# Mutations in a minibinder against a DUF3263 domain-containing protein

The target was a DUF3263 domain-containing protein from Burkholderiaceae.

Target sequence: MKNDKPPPTLDERLRNWGQSNRGAHDPADAEYVTQAWRTLSPRNQDLLRMVYLWHASREVVCRRLKIARHPRQHFDLELDAARAALARALAEGENQQ

Starting binder sequence: SIPELFAEALSLVNEAMAAFSKPKDIEFIQEILRHMKKDQTADALREAIKELKSIIKEAADAQ

The two are predicted to dock like this:
Amino acid sequence: MKNDKPPPTLDERLRNWGQSNRGAHDPADAEYVTQAWRTLSPRNQDLLRMVYLWHASREVVCRRLKIARHPRQHFDLELDAARAALARALAEGENQQ
Amino acid sequence: SIPELFAEALSLVNEAMAAFSKPKDIEFIQEILRHMKKDQTADALREAIKELKSIIKEAADAQ
């Protein structure tokens, strides 16, 4: 099996997803991300939408989702958990191809 | 219909913009507008409407 192209990182996939219809480099991948995102909890969906689709600042996200602004680690942990859930959903969807 | 949802969302953007003065809130509303112009699906527009209504309610409660 030839694997001479590195797979996109989660960050690259999320960045591409946030640029849908604005010049996204891979609209098919953005659709896969959307489908995986739809399987997440409502809170994880909202967090990723605000950060990656609506480009909200940390302060706005924390206020809208009732995340303590201090210490900063509260936001980082919530975002990391949402990203990990998405990564897991993406892996699951790709296995069903 | 998509045009009806977009018209409702746009009306709420204008109302939210009129209700806020804080730069970060205005920027957030502007980013919602940018995204709904680019992603005019029913689901995306309904979520924008829901968030915009929530923003407007928050502004009204703060007064």

All structures and outcomes described here came from computational prediction, and none was measured in the laboratory.

## The binding face of helices 2 and 3

The first step put tryptophan in place of both Phe28 and Glu58 in the starting binder, and predicted affinity decreased sharply. Phe28, on helix 2, had rested against the target's Trp54, Ala56 and Val60, while Glu58, on helix 3, had formed salt bridges with target Arg63 and Arg64. The variant could not be placed reliably on the target. The larger ring may have crowded a hydrophobic patch, or the lost charge may have mattered, but the mutations were not separated.

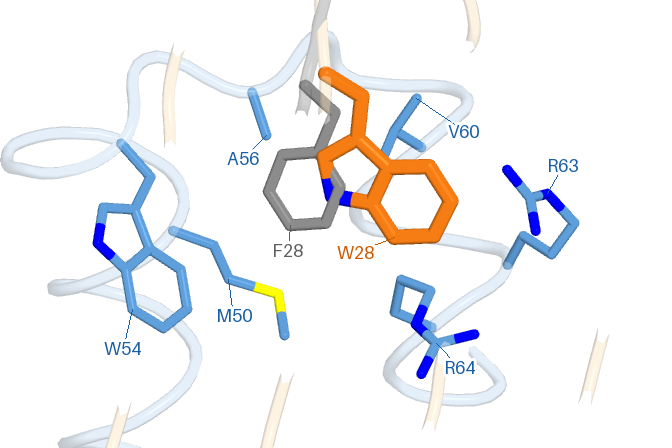
Tryptophan (orange) in place of binder Phe28 (gray), overlaid on the earlier pose, with target Met50, Trp54, Ala56, Val60, Arg63 and Arg64 in blue. Dashes in these pictures mark polar contacts in a single prediction; some don't hold up in repeat predictions, and the text doesn't count them.

Tryptophan in place of Arg34, on binder helix 2, was inferior by the score to the starting design, which remained the running best. The arginine had lain against target Arg22 despite their like charges. Tryptophan removed that repulsion, yet no dependable binding arrangement emerged, suggesting that a bulky ring suited this polar spot poorly.

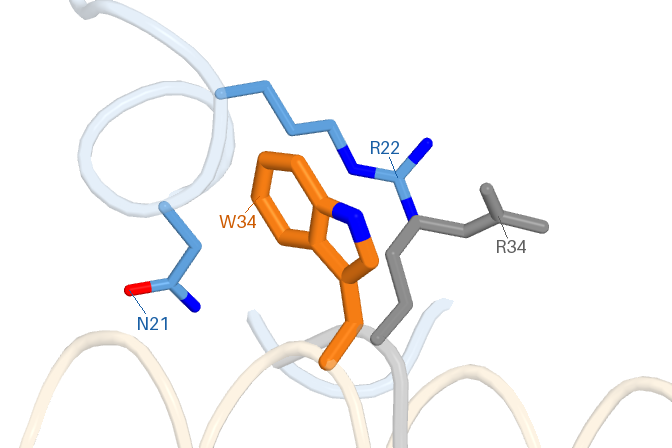
Tryptophan in place of binder Arg34, beside target Asn21 and Arg22.

Valine in place of Ala48, on binder helix 3, was predicted to weaken binding. The alanine had only grazed target Trp54, and with valine the binder's position became uncertain. Valine branches close to the backbone and favors helices less than alanine does, so either crowding or a less stable helix could have contributed.

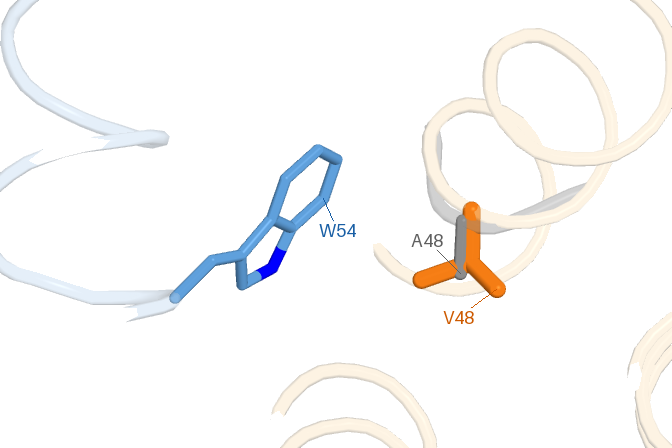
Valine in place of binder Ala48, near target Trp54.

The next step combined tryptophan in place of Glu51 with aspartate in place of Glu58, both on binder helix 3, and was far inferior by the score. Glu51 had leaned on target Trp54 while pairing with target Arg64, and Glu58 had reached the target's Arg63 and Arg64. No trustworthy complex was obtained. One mutation removed an acid and the other shortened one, so either could have disturbed the pairing with this basic patch.

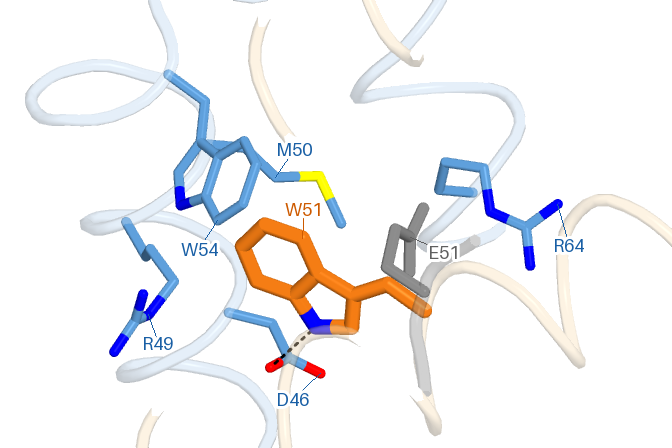
Tryptophan in place of binder Glu51, among target Asp46, Arg49, Met50, Trp54 and Arg64.

## Polar positions along helix 2

With glutamate in place of the binder's Arg34, predicted affinity was essentially unchanged, and the mutation was not kept. Reversing the charge might have turned repulsion from target Arg22 into attraction, but the glutamate made only marginal contact with it. Position 34 thus appeared to accept a flexible side chain of either charge more readily than tryptophan.

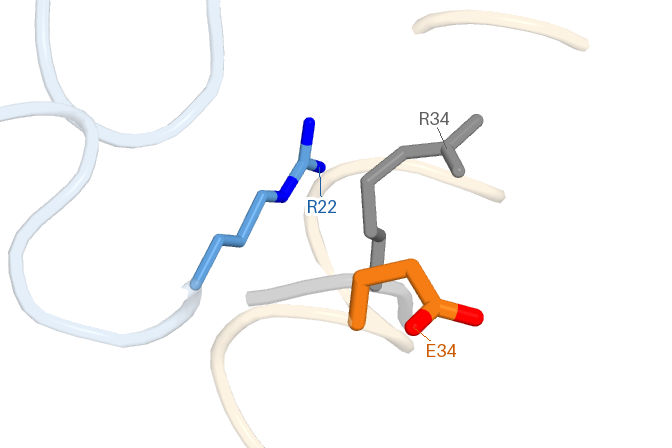
Glutamate in place of binder Arg34, near target Arg22.

Tyrosine in place of the binder's Glu31 was predicted to weaken binding greatly. The glutamate had lain along the target's Trp54 and His55, whereas the variant had no well-defined placement. Aromatic neighbors can offer stacking to a tyrosine, but here the rigid ring may have lacked room.

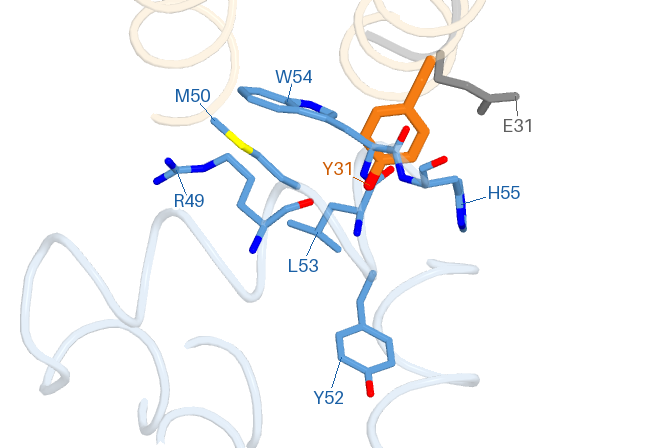
Tyrosine in place of binder Glu31, overlaid on the earlier pose, with target Arg49, Met50, Tyr52, Leu53, Trp54 and His55.

Asparagine in place of the binder's His35 caused a large decrease in predicted affinity. The histidine ring had nestled against the target's Leu53 and Trp54, and without it the complex could not be modelled with confidence. Asparagine can mimic some of histidine's hydrogen bonding, but it probably offered too little surface to these hydrophobic residues.

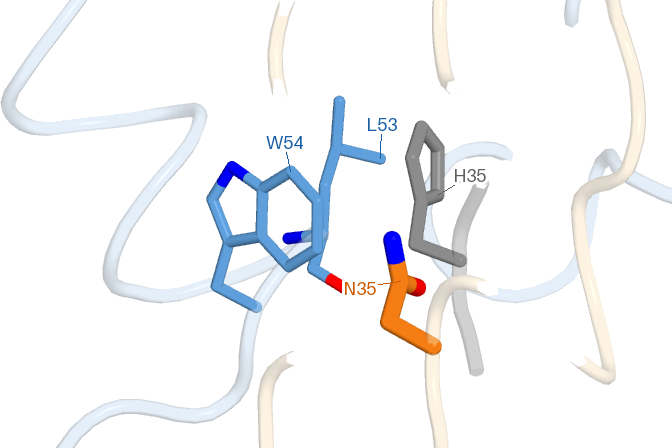
Asparagine in place of binder His35, next to target Leu53 and Trp54.

A binder with tryptophan in place of Lys24 and leucine in place of His35 was far inferior by the score. Lys24 had formed a salt bridge with target Glu59, and His35 had covered target Leu53 and Trp54. How the variant would sit was unresolved. Leucine may have been a poor substitute for a flat, partly polar ring, although the mutation at position 24 could equally have been responsible.

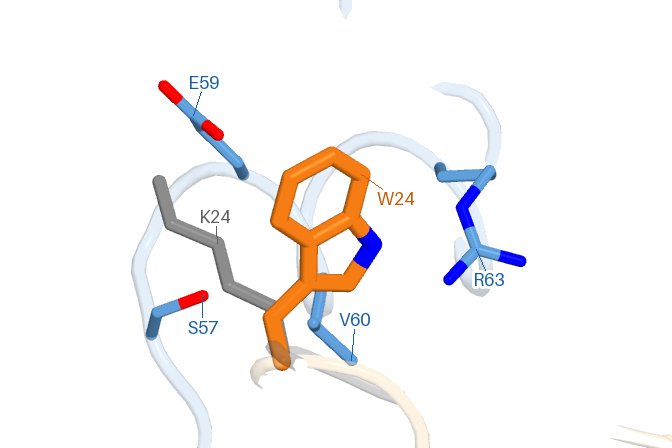
Tryptophan in place of binder Lys24, overlaid on the earlier pose, with target Ser57, Glu59, Val60 and Arg63.

Predicted affinity decreased with glycine in place of the binder's Asp25, leaving the starting design as the running best. The mutation removed the carboxylate that had paired with target Arg63, and no reliable pose was found. Loss of that salt bridge was a plausible cause, and glycine may also have loosened the helix.

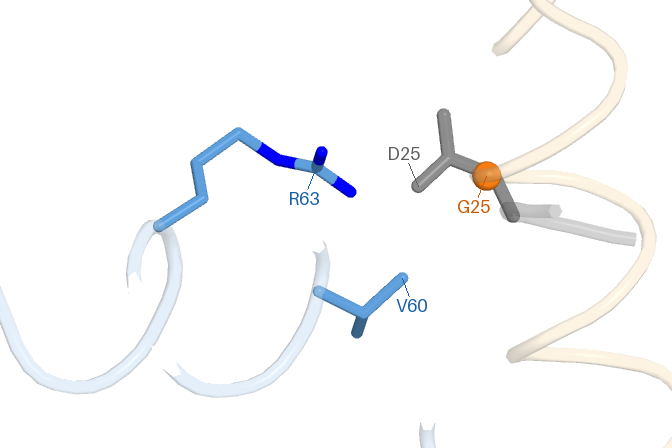
Glycine in place of binder Asp25, near target Val60 and Arg63.

## Target Trp54 and the surrounding arginines

Arginine in place of Glu31 on binder helix 2, together with aspartate in place of Glu47 on helix 3, was predicted to strengthen binding greatly. This variant became the running best. Arg31 kept the contacts with target Trp54 and His55 and added a hydrogen bond to the His55 backbone. Glu47 had paired with target Arg49 but had also sat near the like charge of target Asp46. The shorter Asp47 kept the salt bridge and packing with Arg49, escaped that close approach to Asp46, and gained a salt bridge with target Arg38.

Elsewhere, binder Phe28 gained contact with target Met50, and binder Glu58 lost its salt bridge with target Arg63. Better charge matching at position 47 was an attractive explanation, but neither mutation was tested alone.

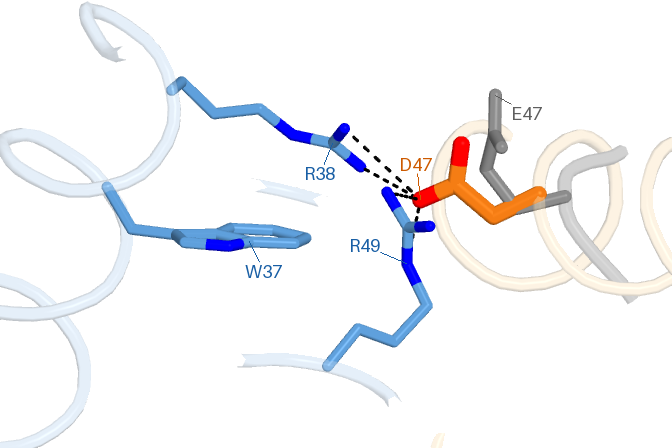
Aspartate in place of binder Glu47, with target Trp37, Arg38 and Arg49.

On this new background, serine in place of the binder's Phe28 was far inferior by the score. The phenyl ring had touched the target's Met50, Trp54, Ala56, Val60 and Arg64, and the serine variant found no convincing position. A small polar side chain could hardly cover that largely nonpolar surface, which pointed to Phe28 as a hydrophobic anchor.

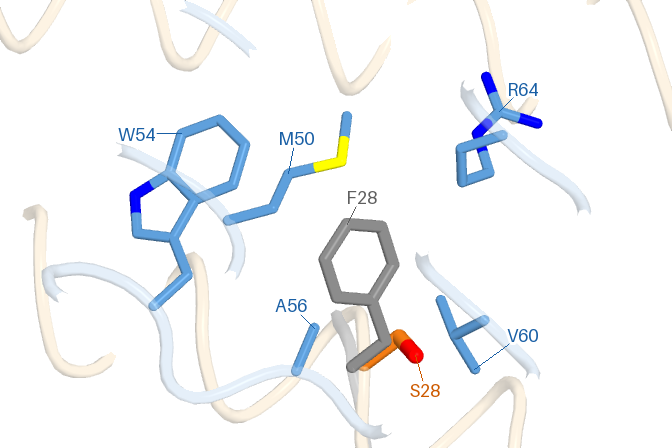
Serine in place of binder Phe28, overlaid on the earlier pose, with target Met50, Trp54, Ala56, Val60 and Arg64.

Asparagine in place of the binder's His35 was then tried in the running best, and predicted affinity again decreased steeply. Histidine had still been resting on target Leu53 and Trp54, and its replacement once more left the pose uncertain. The mutations at positions 31 and 47 had evidently not made this ring dispensable.

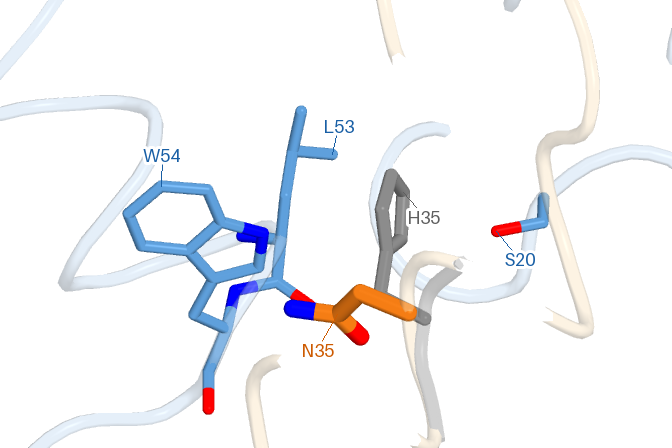
Asparagine in place of binder His35, overlaid on the earlier pose, with target Ser20, Leu53 and Trp54.

Arginine in place of Lys38 on binder helix 2, with leucine in place of Ile55 on helix 3, was about level with the running best by the score, and neither was retained. Lys38 had touched target Ser20, whereas the new arginine lay against target Arg22, bringing like charges together. Leucine met target Arg64 as isoleucine had. Both mutations preserved side-chain character and seemed to be tolerated, although opposing effects could have cancelled.

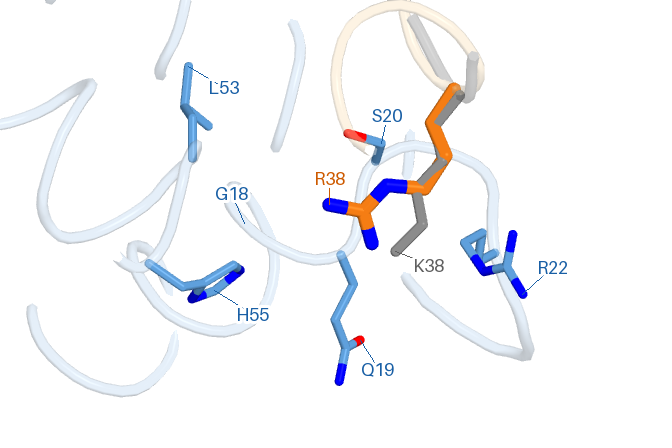
Arginine in place of binder Lys38, with target Gly18, Gln19, Ser20, Arg22, Leu53 and His55.

Tryptophan in place of Asp43 and glutamine in place of Ser54, both on binder helix 3, were together predicted to weaken binding markedly. Asp43 had only brushed target Arg38, while Ser54 had hydrogen-bonded to target Arg64. The variant's contacts could not be established. Trading an acid for a bulky ring near an arginine may have been costly, as may lengthening a hydrogen-bond partner, and this step did not distinguish the two.

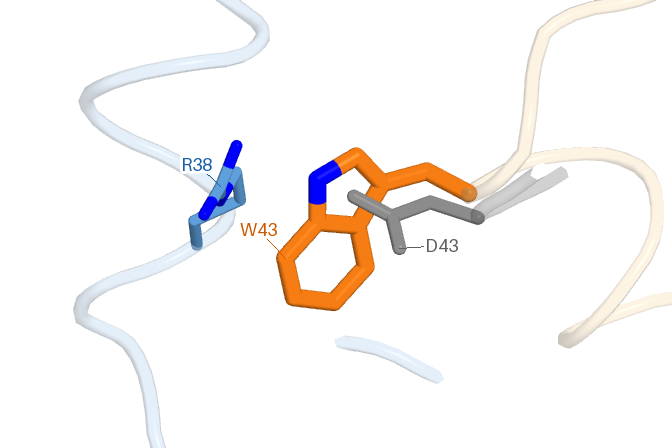
Tryptophan in place of binder Asp43, near target Arg38.

With glycine in place of the binder's Arg31, predicted affinity increased, and this variant, still carrying Asp47, became the running best. The arginine had lain against target Trp54 and His55 and bonded to the His55 backbone, whereas glycine only skimmed target Leu53 and Trp54. Binder Phe28 also lost contact with target Met50 and Arg64. These losses did not explain the gain. One possibility was that position 31 was cramped, accommodating flexible side chains at some cost and a rigid tyrosine poorly.

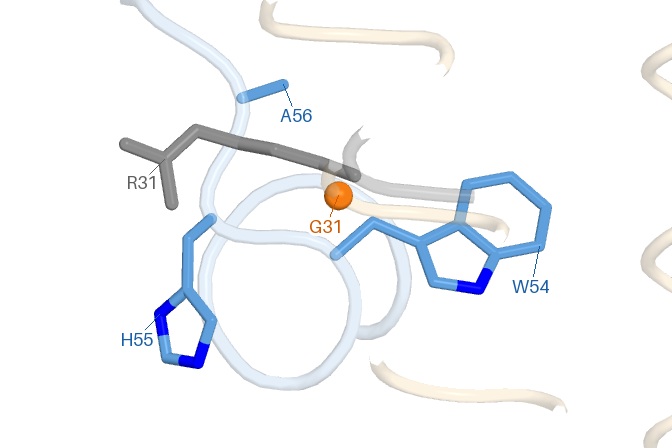
Glycine in place of binder Arg31, beside target Trp54, His55 and Ala56.

## The patch at target Arg63 and Arg64

Asparagine in place of Asp25, on binder helix 2, was far inferior to the running best by the score. The salt bridge with target Arg63 became a hydrogen bond, and binder Ile55 lost contact with target Arg64. Because asparagine is nearly the same size as aspartate, the result implicated the negative charge, in agreement with the earlier glycine mutation at this position.

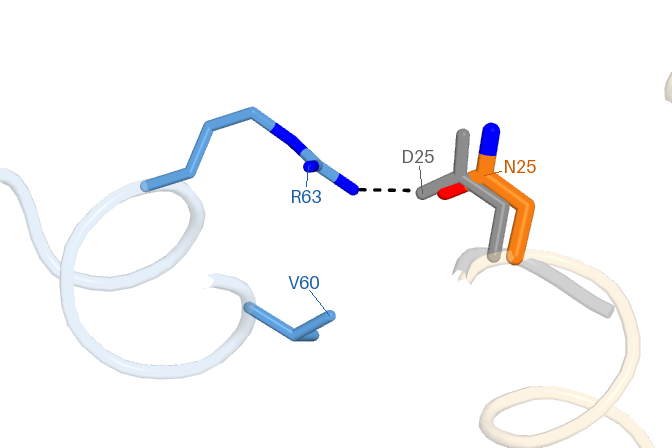
Asparagine in place of binder Asp25, near target Val60 and Arg63.

Glutamine in place of Glu51 and tryptophan in place of Ile55, on binder helix 3, were predicted to weaken binding substantially. Gln51 stayed against target Trp54 but exchanged the salt bridge with target Arg64 for a hydrogen bond to target Asp46. Trp55 kept isoleucine's contact with Arg64 and also reached Trp54. Binder Phe20 came against Arg64, binder Ser54 lost its hydrogen bond to that residue, and binder Lys22 approached the like charge of target Arg63. The extra packing apparently failed to offset poorer polar pairing, though neither mutation could be blamed alone.

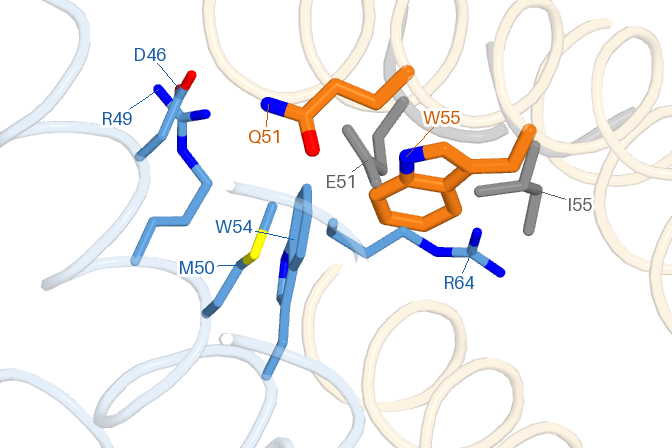
Glutamine in place of binder Glu51 and tryptophan in place of binder Ile55, with target Asp46, Arg49, Met50, Trp54 and Arg64.

## The interface as a whole

The best design overall carried glycine in place of Glu31 and aspartate in place of Glu47. It was far superior to the starting design by the score, and its interface was predicted with confidence.

Final binder sequence: SIPELFAEALSLVNEAMAAFSKPKDIEFIQGILRHMKKDQTADALRDAIKELKSIIKEAADAQ

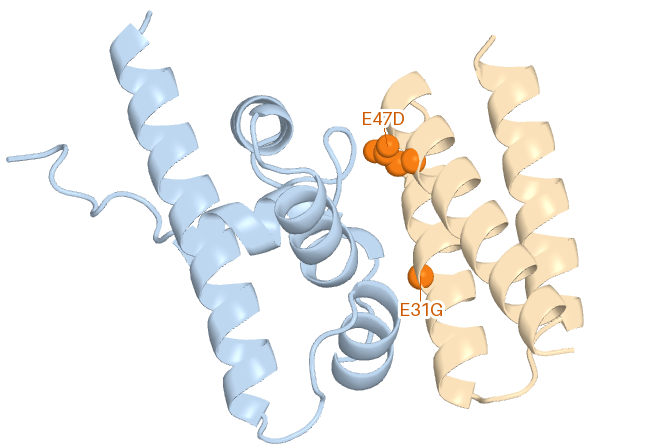
The final complex, with the target in pale blue, the binder in pale orange and the side chains that differ from the start as orange spheres.

The predictions favored a binder that surrounded target Trp54 with well-fitted side chains and met the nearby arginines with acids. On binder helix 2, this meant phenylalanine at position 28 against target Trp54, Ala56 and Val60, and histidine at position 35 against target Leu53 and Trp54. Binder Ile32 also touched Trp54 but was never varied. At position 31, glycine was preferred to arginine despite making less contact.

The favored acids were binder Asp25 opposite target Arg63, binder Asp47 opposite target Arg38 and Arg49, and binder Glu51 and Glu58 opposite target Arg64. The binder's Ser54 and Ile55 added a hydrogen bond and aliphatic packing at Arg64. Among these residues, the evidence was most direct for Asp25, since the others were changed only in pairs.

The predictions disfavored neutralizing binder Asp25, replacing the rings at positions 28 and 35 with small polar groups, and enlarging Ala48 to valine. Charge reversal at position 34 and the conservative pair at positions 38 and 55 made little difference. Every variant that introduced tryptophan or tyrosine was inferior by the score, although many also carried a second mutation.